Residue substitutions in a minibinder against a Sphingomonas antitoxin protein

The target is the antitoxin Xre/MbcA/ParS-like toxin-binding domain-containing protein from Sphingomonas.

Target sequence: MRARLLVGAQLVGWTGWHVRGNRRPVMSIEARRAVTTPAVRVFRGISKAWRLDVREEVRLLGLPRPVWSEIARGSPQALTTEALRRIAFLAGVFEAINTLFPPERADAWMRAPNAAPMFGGRSALDLMVETGPPGVRAVRLYLQGELYG
Starting binder, the first baseline: MRRRLRRFLRRLRREGPRSASDEDLREFAAALDELARRGDDPEARGHAFDILEWILDGGSSAFPSPEAAEKAFRSLERSYRRR

Structure prediction before any mutation:
Amino acid sequence: MRARLLVGAQLVGWTGWHVRGNRRPVMSIEARRAVTTPAVRVFRGISKAWRLDVREEVRLLGLPRPVWSEIARGSPQALTTEALRRIAFLAGVFEAINTLFPPERADAWMRAPNAAPMFGGRSALDLMVETGPPGVRAVRLYLQGELYG
Amino acid sequence: MRRRLRRFLRRLRREGPRSASDEDLREFAAALDELARRGDDPEARGHAFDILEWILDGGSSAFPSPEAAEKAFRSLERSYRRR
Repeated sequence: MRARLLVGAQLVGWTGWHVRGNRRPVMSIEARRAVTTPAVRVFRGISKAWRLDVREEVRLLGLPRPVWSEIARGSPQALTTEALRRIAFLAGVFEAINTLFPPERADAWMRAPNAAPMFGGRSALDLMVETGPPGVRAVRLYLQGELYG
Repeated sequence: MRRRLRRFLRRLRREGPRSASDEDLREFAAALDELARRGDDPEARGHAFDILEWILDGGSSAFPSPEAAEKAFRSLERSYRRR
């Protein structure tokens, strides 16, 4: 129990499982623009691996489709703080699933119907698209339980 | 080259996310982008995005201990050093 808590606490506590109600801006728009480039690169890699369509992409990012289209085409526009957070959450899910499985199985798992109670027959991807950040957090916690439980 | 990134990571550990200048954050963004392009160190990439989330949250600590934070910063530094 203690060993699992120490390992799990770093991964769980650091990835932000509590409500982030105190969102003081600590990053200028210029800094957000700079981190947007790598964030978009990572998200596009995840999108390719999971074969996301544009509807799924904008649902996961929480962005209007026109905004995402401009950024994806190379606009110098910065992602919102919230979209950056969502990418950080998704990067965590991607890391966890690709630690558990070879790439092809990891991608298949993301779309496969899952009978576990939290999924209720939905895939992990469907859950995340339908519920947004709460679903991504739940999927990440589920995968962390499989890695460290 | 790597001196500025190491100074930045040390300052973040000591003083928190508000200590970062725009120049520091551009250096960090470059490191994130390199990890994203290479794809050969997913653990360091994960830790780098965890640090980004911590900065975005204004220092609401996601680190359970100083050792956990130091591990994440060292992971990023190690991966960047391999260039």

All structures, and all gains or losses in binding, are computed here; none has been measured.

1. The first mutant carries R18A, in the binder loop before helix 2. It scores level with the starting design, so the baseline is unchanged. R18 sits close to target R24, which has the same positive charge, and A18 makes no lasting contact with the target. The binder also settles slightly differently, with its L56 gaining R85 and its P66 gaining W14. Removing the charge probably eases a repulsion, but the small side chain offers little in return.

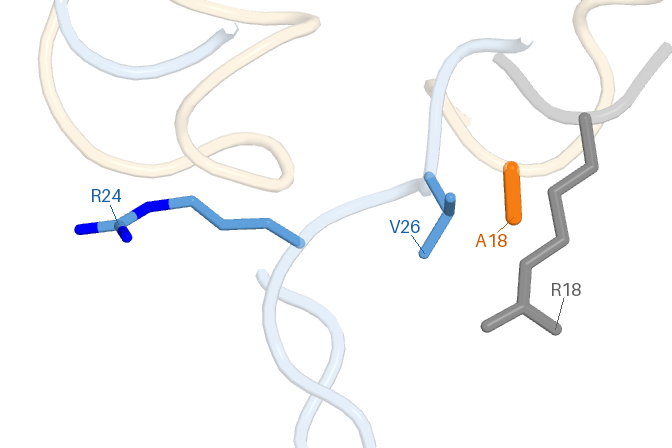
Close-up of R18A near target R24 and V26, with the old side chain in gray, the new one in orange and the target's residues in blue. Only one of the repeated predictions is pictured each time, with dashes for its possible hydrogen bonds; the description keeps to bonds found in a majority of the models.

2. F49W changes an aromatic residue in the middle of helix 3. The mutant scores above the baseline and replaces it. F49 lies against target A39, V42, A88 and A91; W49 keeps all four and adds P38. The larger aromatic surface probably covers more of this nonpolar patch. The shifted pose also brings salt bridges from binder R45 to E95 and from binder E53 to R85, while the like-charge approach of binder R18 to R24 disappears. Binder A36 and R37 lose their contacts with R41.

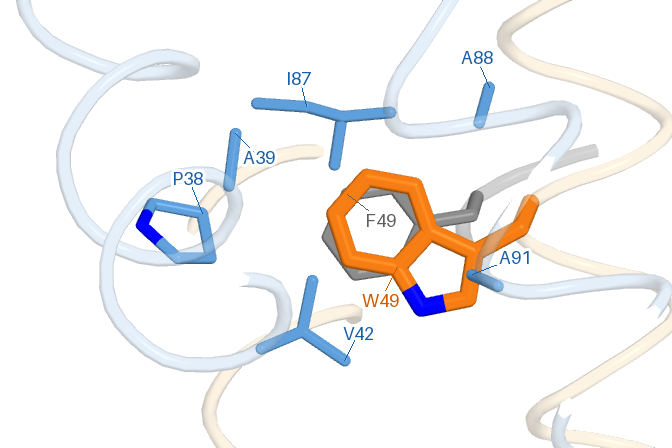
Close-up of F49W with target P38, A39, V42, I87, A88 and A91.

3. D22L is made at the start of helix 2. It is predicted to weaken binding, and the baseline stands. D22 hydrogen-bonds to target S28 and touches A31. L22 keeps A31 and reaches E30, but a leucine side chain cannot replace the hydrogen bond, which is a likely part of the loss. In the altered pose, binder E53 also gives up its salt bridge with R85 and its contact with A88.

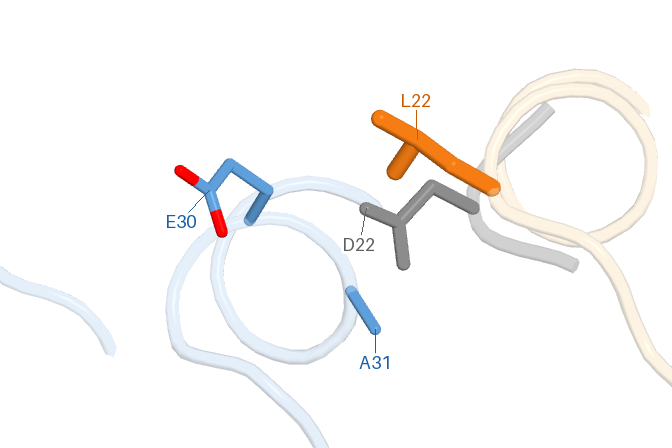
Close-up of D22L with target E30 and A31, the old binder laid onto the new pose.

4. I55Q places a polar side chain in helix 3. The mutant scores far below the baseline and is not carried forward. I55 has no lasting target contact in this baseline, and with Q55 the prediction no longer settles on a reliable binding arrangement. The contacts do not explain so large a drop.

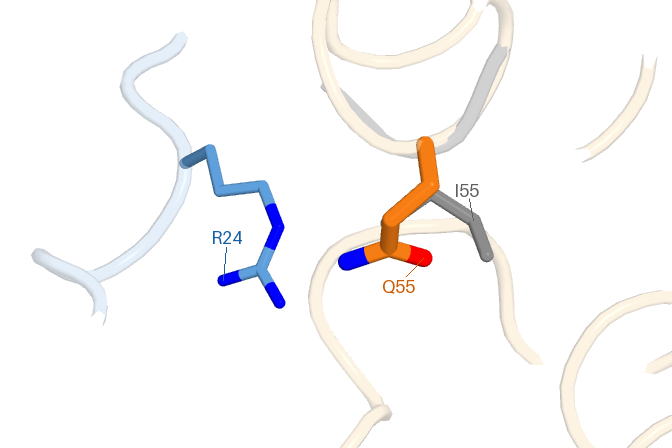
Close-up of I55Q near target R24, the mutant laid onto the earlier design's pose.

5. P64K lies in the loop between helices 3 and 4. It underperforms the baseline in silico, so P64 is kept. The proline has no lasting contact, whereas K64 rests against target L141. Elsewhere, the shifted binder loses the salt bridge between its E53 and target R85. That loss may contribute, but the contacts do not settle the matter.

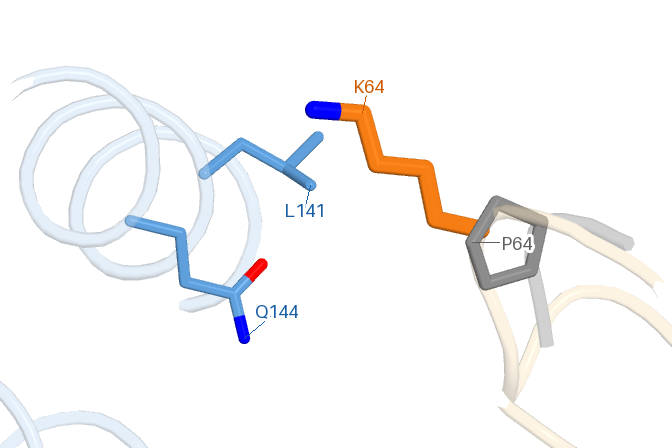
Close-up of P64K with target L141 and Q144, the old binder laid onto the new pose.

6. A29K is a mutation in helix 2, on the side facing the target. Predicted binding weakens sharply, and A29 remains in the baseline. The alanine sits against target A34 and V35, both small and nonpolar. With K29, no trustworthy placement of the binder emerges. A long, charged side chain is probably a poor match for this surface.

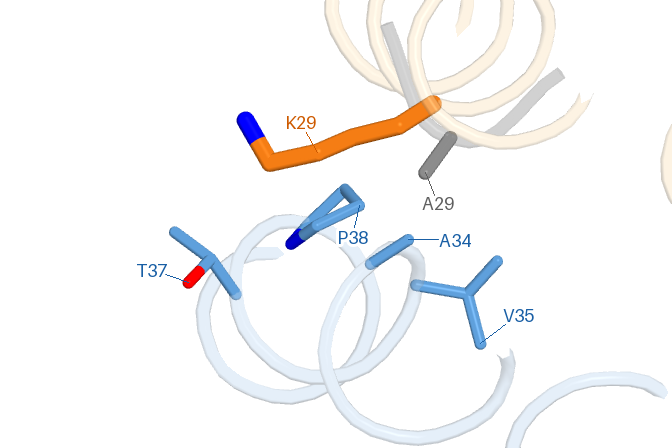
Close-up of A29K with target A34, V35, T37 and P38.

7. L32F, three residues further along helix 2, scores far below the baseline, which keeps its leucine. L32 sits against target P38. Although phenylalanine is also nonpolar, the mutant's docking cannot be predicted with confidence. Its greater bulk may be what the site does not accept.

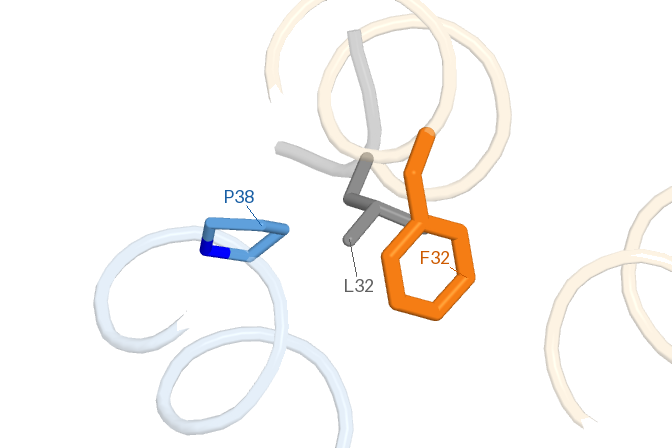
Close-up of L32F with target P38.

8. R18Y returns to the loop before helix 2. This mutant matches the baseline in silico, with no gain to carry forward. R18 now only grazes target N22, R23, R24 and P25. The tyrosine side chain hydrogen-bonds to the backbone of R23 and lies against R23 and P25. These added contacts bring no predicted benefit, and nothing else in the interface gives a clear reason.

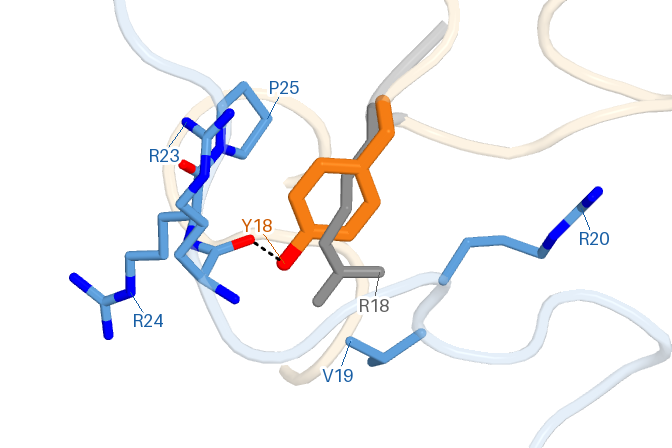
Close-up of R18Y with target V19, R20, R23, R24 and P25, the old binder laid onto the new pose.

9. R18H and S61Q are made together, in the loops before helix 2 and after helix 3. The double mutant scores about the same as the baseline, which is retained. H18 makes only a slight contact with target R24. At position 61, the hydrogen bond to target R137 comes from the binder's backbone and survives the mutation. That probably explains why the change of side chain there matters little, although the two mutations are not separated.

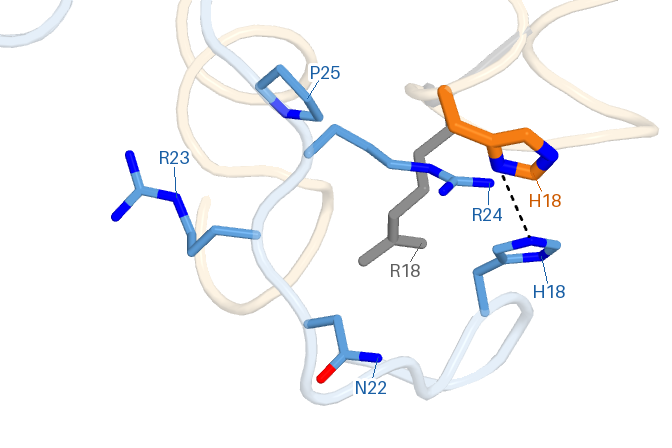
Close-up of R18H with target N22, R23, R24 and P25.

10. A20W and S60W add two tryptophans, in the same two loops. Together they score far below the baseline, and neither is kept. Neither original residue has a lasting target contact. W20 gains target P25 and M27, while W60 only brushes L5. The binder moves, and its E53 loses the salt bridge with R85. Two bulky side chains may force this shift, but the pair does not show which one is responsible.

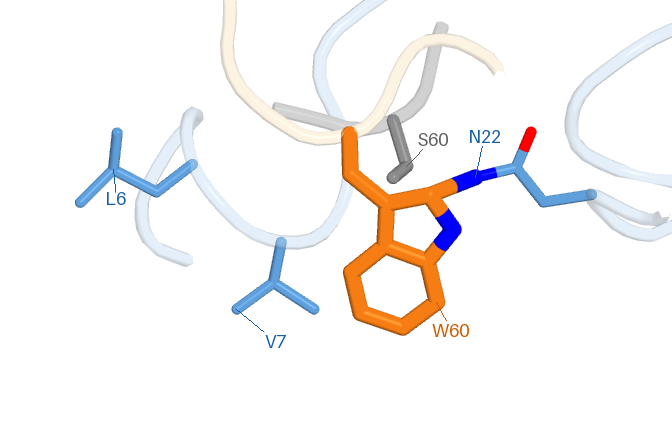
Close-up of S60W with target L6, V7 and N22, the old binder laid onto the new pose.

11. E53S, in helix 3, is combined with S60A, in the loop that follows. The mutant is predicted to bind about as well as the baseline, which stays in place. S53 loses the salt bridge with target R85 but still rests against A88 and F89. A60 lightly meets N22. Meanwhile, binder D57 forms a salt bridge with R137, and the backbone of binder A62 hydrogen-bonds to Q144. The new charge pair may compensate for the lost one.

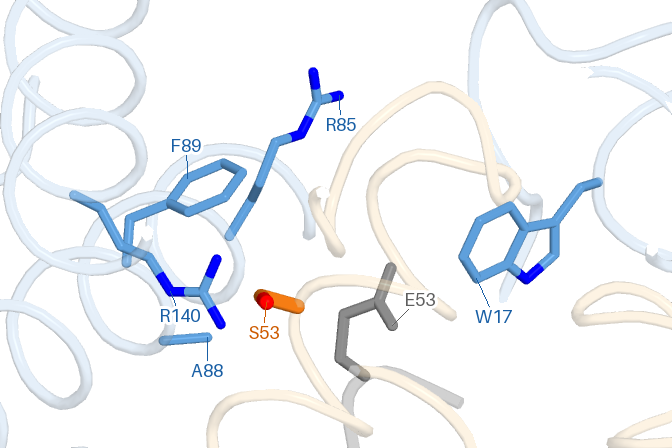
Close-up of E53S with target W17, R85, A88, F89 and R140.

12. R18M and L56P change the loop before helix 2 and the later part of helix 3. This double mutant is predicted to weaken binding severely, and the baseline is unchanged. L56 lies against target M27, T81, L84 and R85; after the mutations, neither new residue has a dependable position. Proline is generally poorly tolerated within a helix, so L56P is a plausible cause, but R18M is not tested alone.

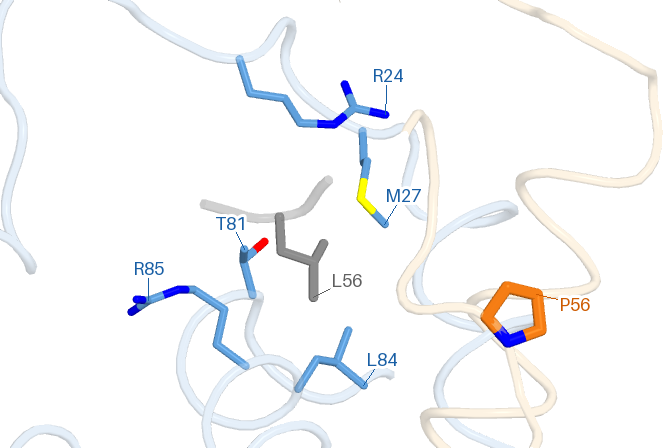
Close-up of L56P with target R24, M27, T81, L84 and R85, the mutant laid onto the earlier design's pose.

13. D33Y replaces an acidic residue in helix 2. It scores far below the baseline, so D33 stays. The aspartate forms a salt bridge with target R41 and also touches P38. Tyrosine has no negative charge to offer R41, which probably contributes to the loss of a credible pose.

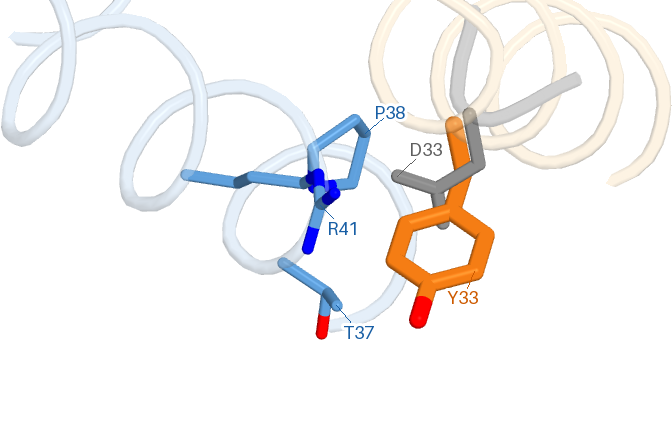
Close-up of D33Y with target T37, P38 and R41.

14. R18A is made again, now in the baseline that contains W49. Here the mutant outperforms the baseline in silico and becomes the new one. R18 only skims target N22, R23, R24 and P25, whereas A18 lies against R23 and shares a backbone-to-backbone hydrogen bond with it. Binder L52 gains A88, binder I55 gains P25, and the backbone of binder L56 hydrogen-bonds to R24, though L56 leaves M27. The small residue probably allows a closer approach in this pose. Loss of charge alone is not a sufficient explanation, since R18Y also removes it without benefit.

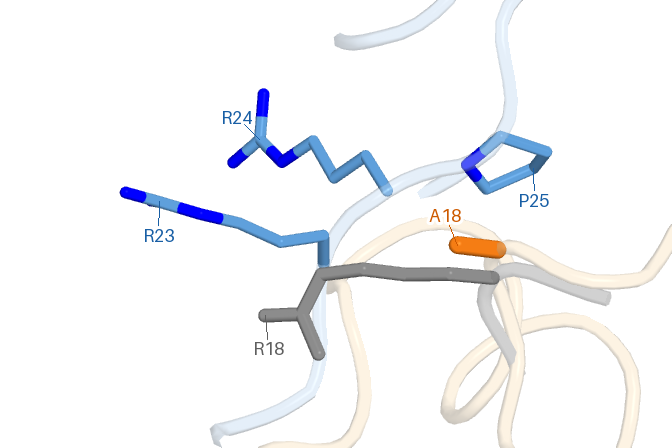
Close-up of R18A with target R23, R24 and P25, the old binder laid onto the new pose.

15. R74T is a mutation in helix 4. The mutant scores on a par with the baseline, and R74 is retained. Neither side chain has a lasting target contact, which fits the small effect. Elsewhere, binder R45 gains a packing contact with E95, while binder D33 leaves P38 and binder P66 leaves W14.

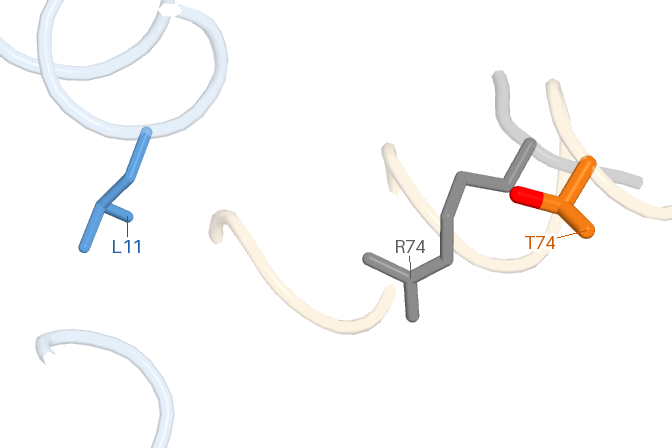
Close-up of R74T near target L11.

16. D22T and W49Y are introduced together, in helices 2 and 3. The double mutant falls far below the baseline, which keeps both original residues. D22 hydrogen-bonds to target S28, including its backbone, and W49 covers P38, A39, V42, A88 and A91. With both changed, the predicted complex is unreliable. Tyrosine offers a smaller aromatic surface than tryptophan, but the loss cannot be assigned to either mutation.

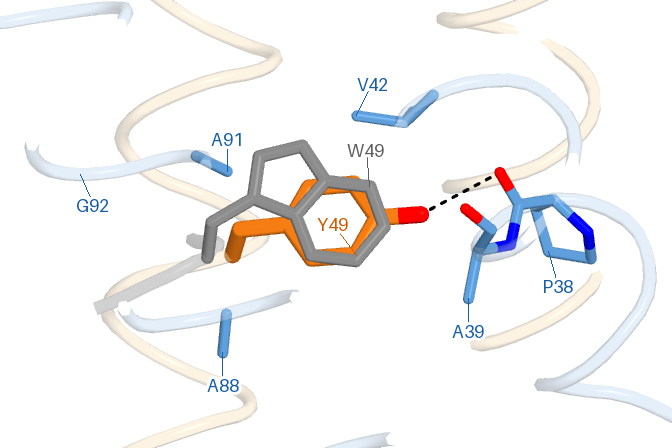
Close-up of W49Y with target P38, A39, V42, A88, A91 and G92.

17. L25W enlarges a nonpolar residue in helix 2. It is predicted to weaken binding greatly, and L25 remains. The leucine touches target M27; W25 touches M27, A31 and V35. Despite this wider contact, the binder shifts, A18 loses R23, and D22 loses its hydrogen bond to the backbone of S28. The extra bulk probably costs more than it gains.

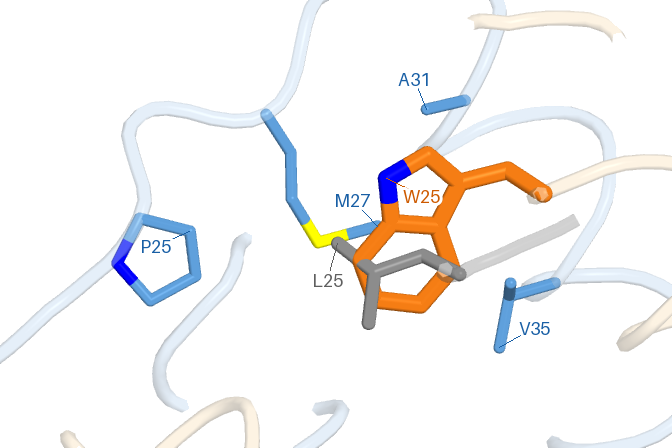
Close-up of L25W with target P25, M27, A31 and V35.

18. P42R, in helix 3, is paired with A62W, in the loop after it. The double mutant scores above the baseline, and both mutations are carried forward. P42 merely grazes target E95, whereas R42 forms a salt bridge with it and reaches N98 and T99. A62 has only marginal contacts; W62 rests against F89, R140 and L141. Binder P64 also gains L141, while binder L32 loses P38. Opposite charge at 42 and a larger nonpolar surface at 62 both plausibly help, but their shares are unknown.

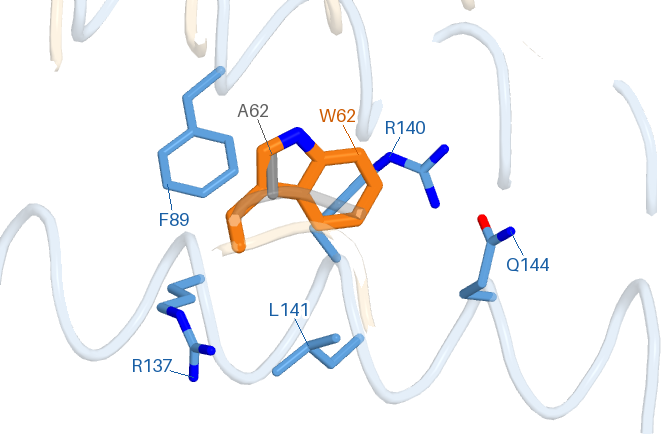
Close-up of A62W with target F89, R137, R140, L141 and Q144.

19. R45Y lies in helix 3, at a residue that also meets target E95. The mutant scores far below the baseline, so R45 is kept. The arginine forms a salt bridge with E95; Y45 instead rests against V42. Losing the positive charge beside E95 is a likely reason. Binder L52 also loses A88, although binder L25 gains A31.

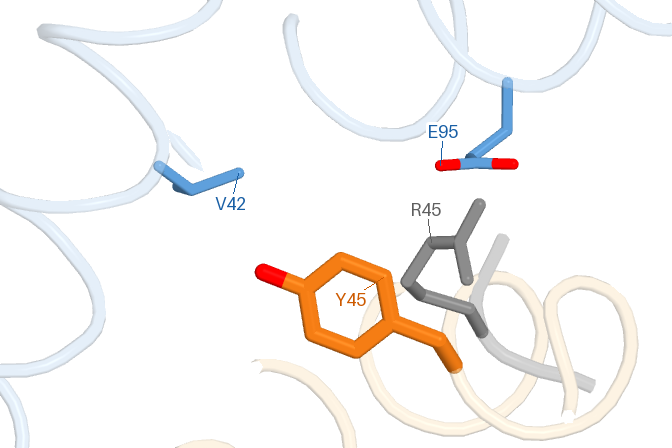
Close-up of R45Y with target V42 and E95.

The best design overall is the mutant from paragraph 18, which combines F49W, R18A, P42R and A62W and scores far above the starting design.

Final binder sequence: MRRRLRRFLRRLRREGPASASDEDLREFAAALDELARRGDDREARGHAWDILEWILDGGSSWFPSPEAAEKAFRSLERSYRRR

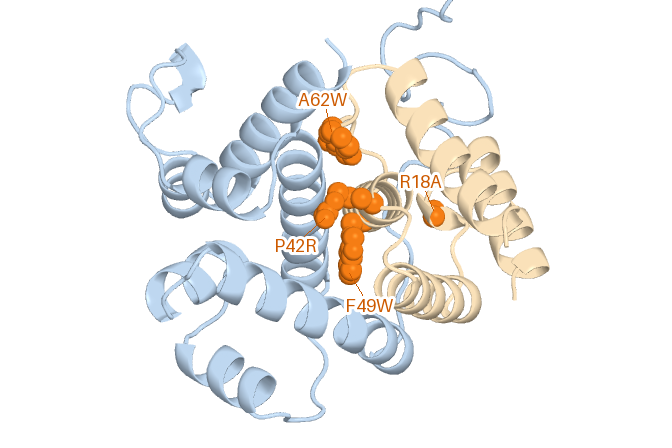
The whole final complex, with the target in pale blue, the binder in pale orange and the side chains that differ from the start as orange spheres.

What this target wants from a binder

The predictions favor two binder helices that match a nonpolar surface edged by charge. In helix 3, a large aromatic residue at 49 suits the patch formed by target P38, A39, V42, A88 and A91; tryptophan scores above phenylalanine. In helix 2, position 29 favors small, nonpolar alanine over lysine, and 25 and 32 favor leucine over bulkier aromatics. Positions 55 and 56 appear to need their nonpolar residues, although L56P is tested only alongside another mutation.

Charge should be matched locally. An acidic residue at 33 suits target R41, and a basic one at 45 suits E95. Arginine at 42 may add to the latter, but it is tested only with W62. At 22, aspartate can hydrogen-bond to S28, which leucine cannot. The glutamate at 53 pairs with R85 but seems replaceable, at least when S60A is also present.

Near target R23 and R24, a small, uncharged residue at 18 is favored once W49 is in place; in the starting design the same change is neutral. The choices to avoid are lysine at 29 or, less severely, at 64, glutamine at 55, extra bulk at 25 or 32, and loss of charge at 33 or 45. The tryptophan pair at 20 and 60 is also disfavored, whereas tryptophan at 62 belongs to a favorable pair.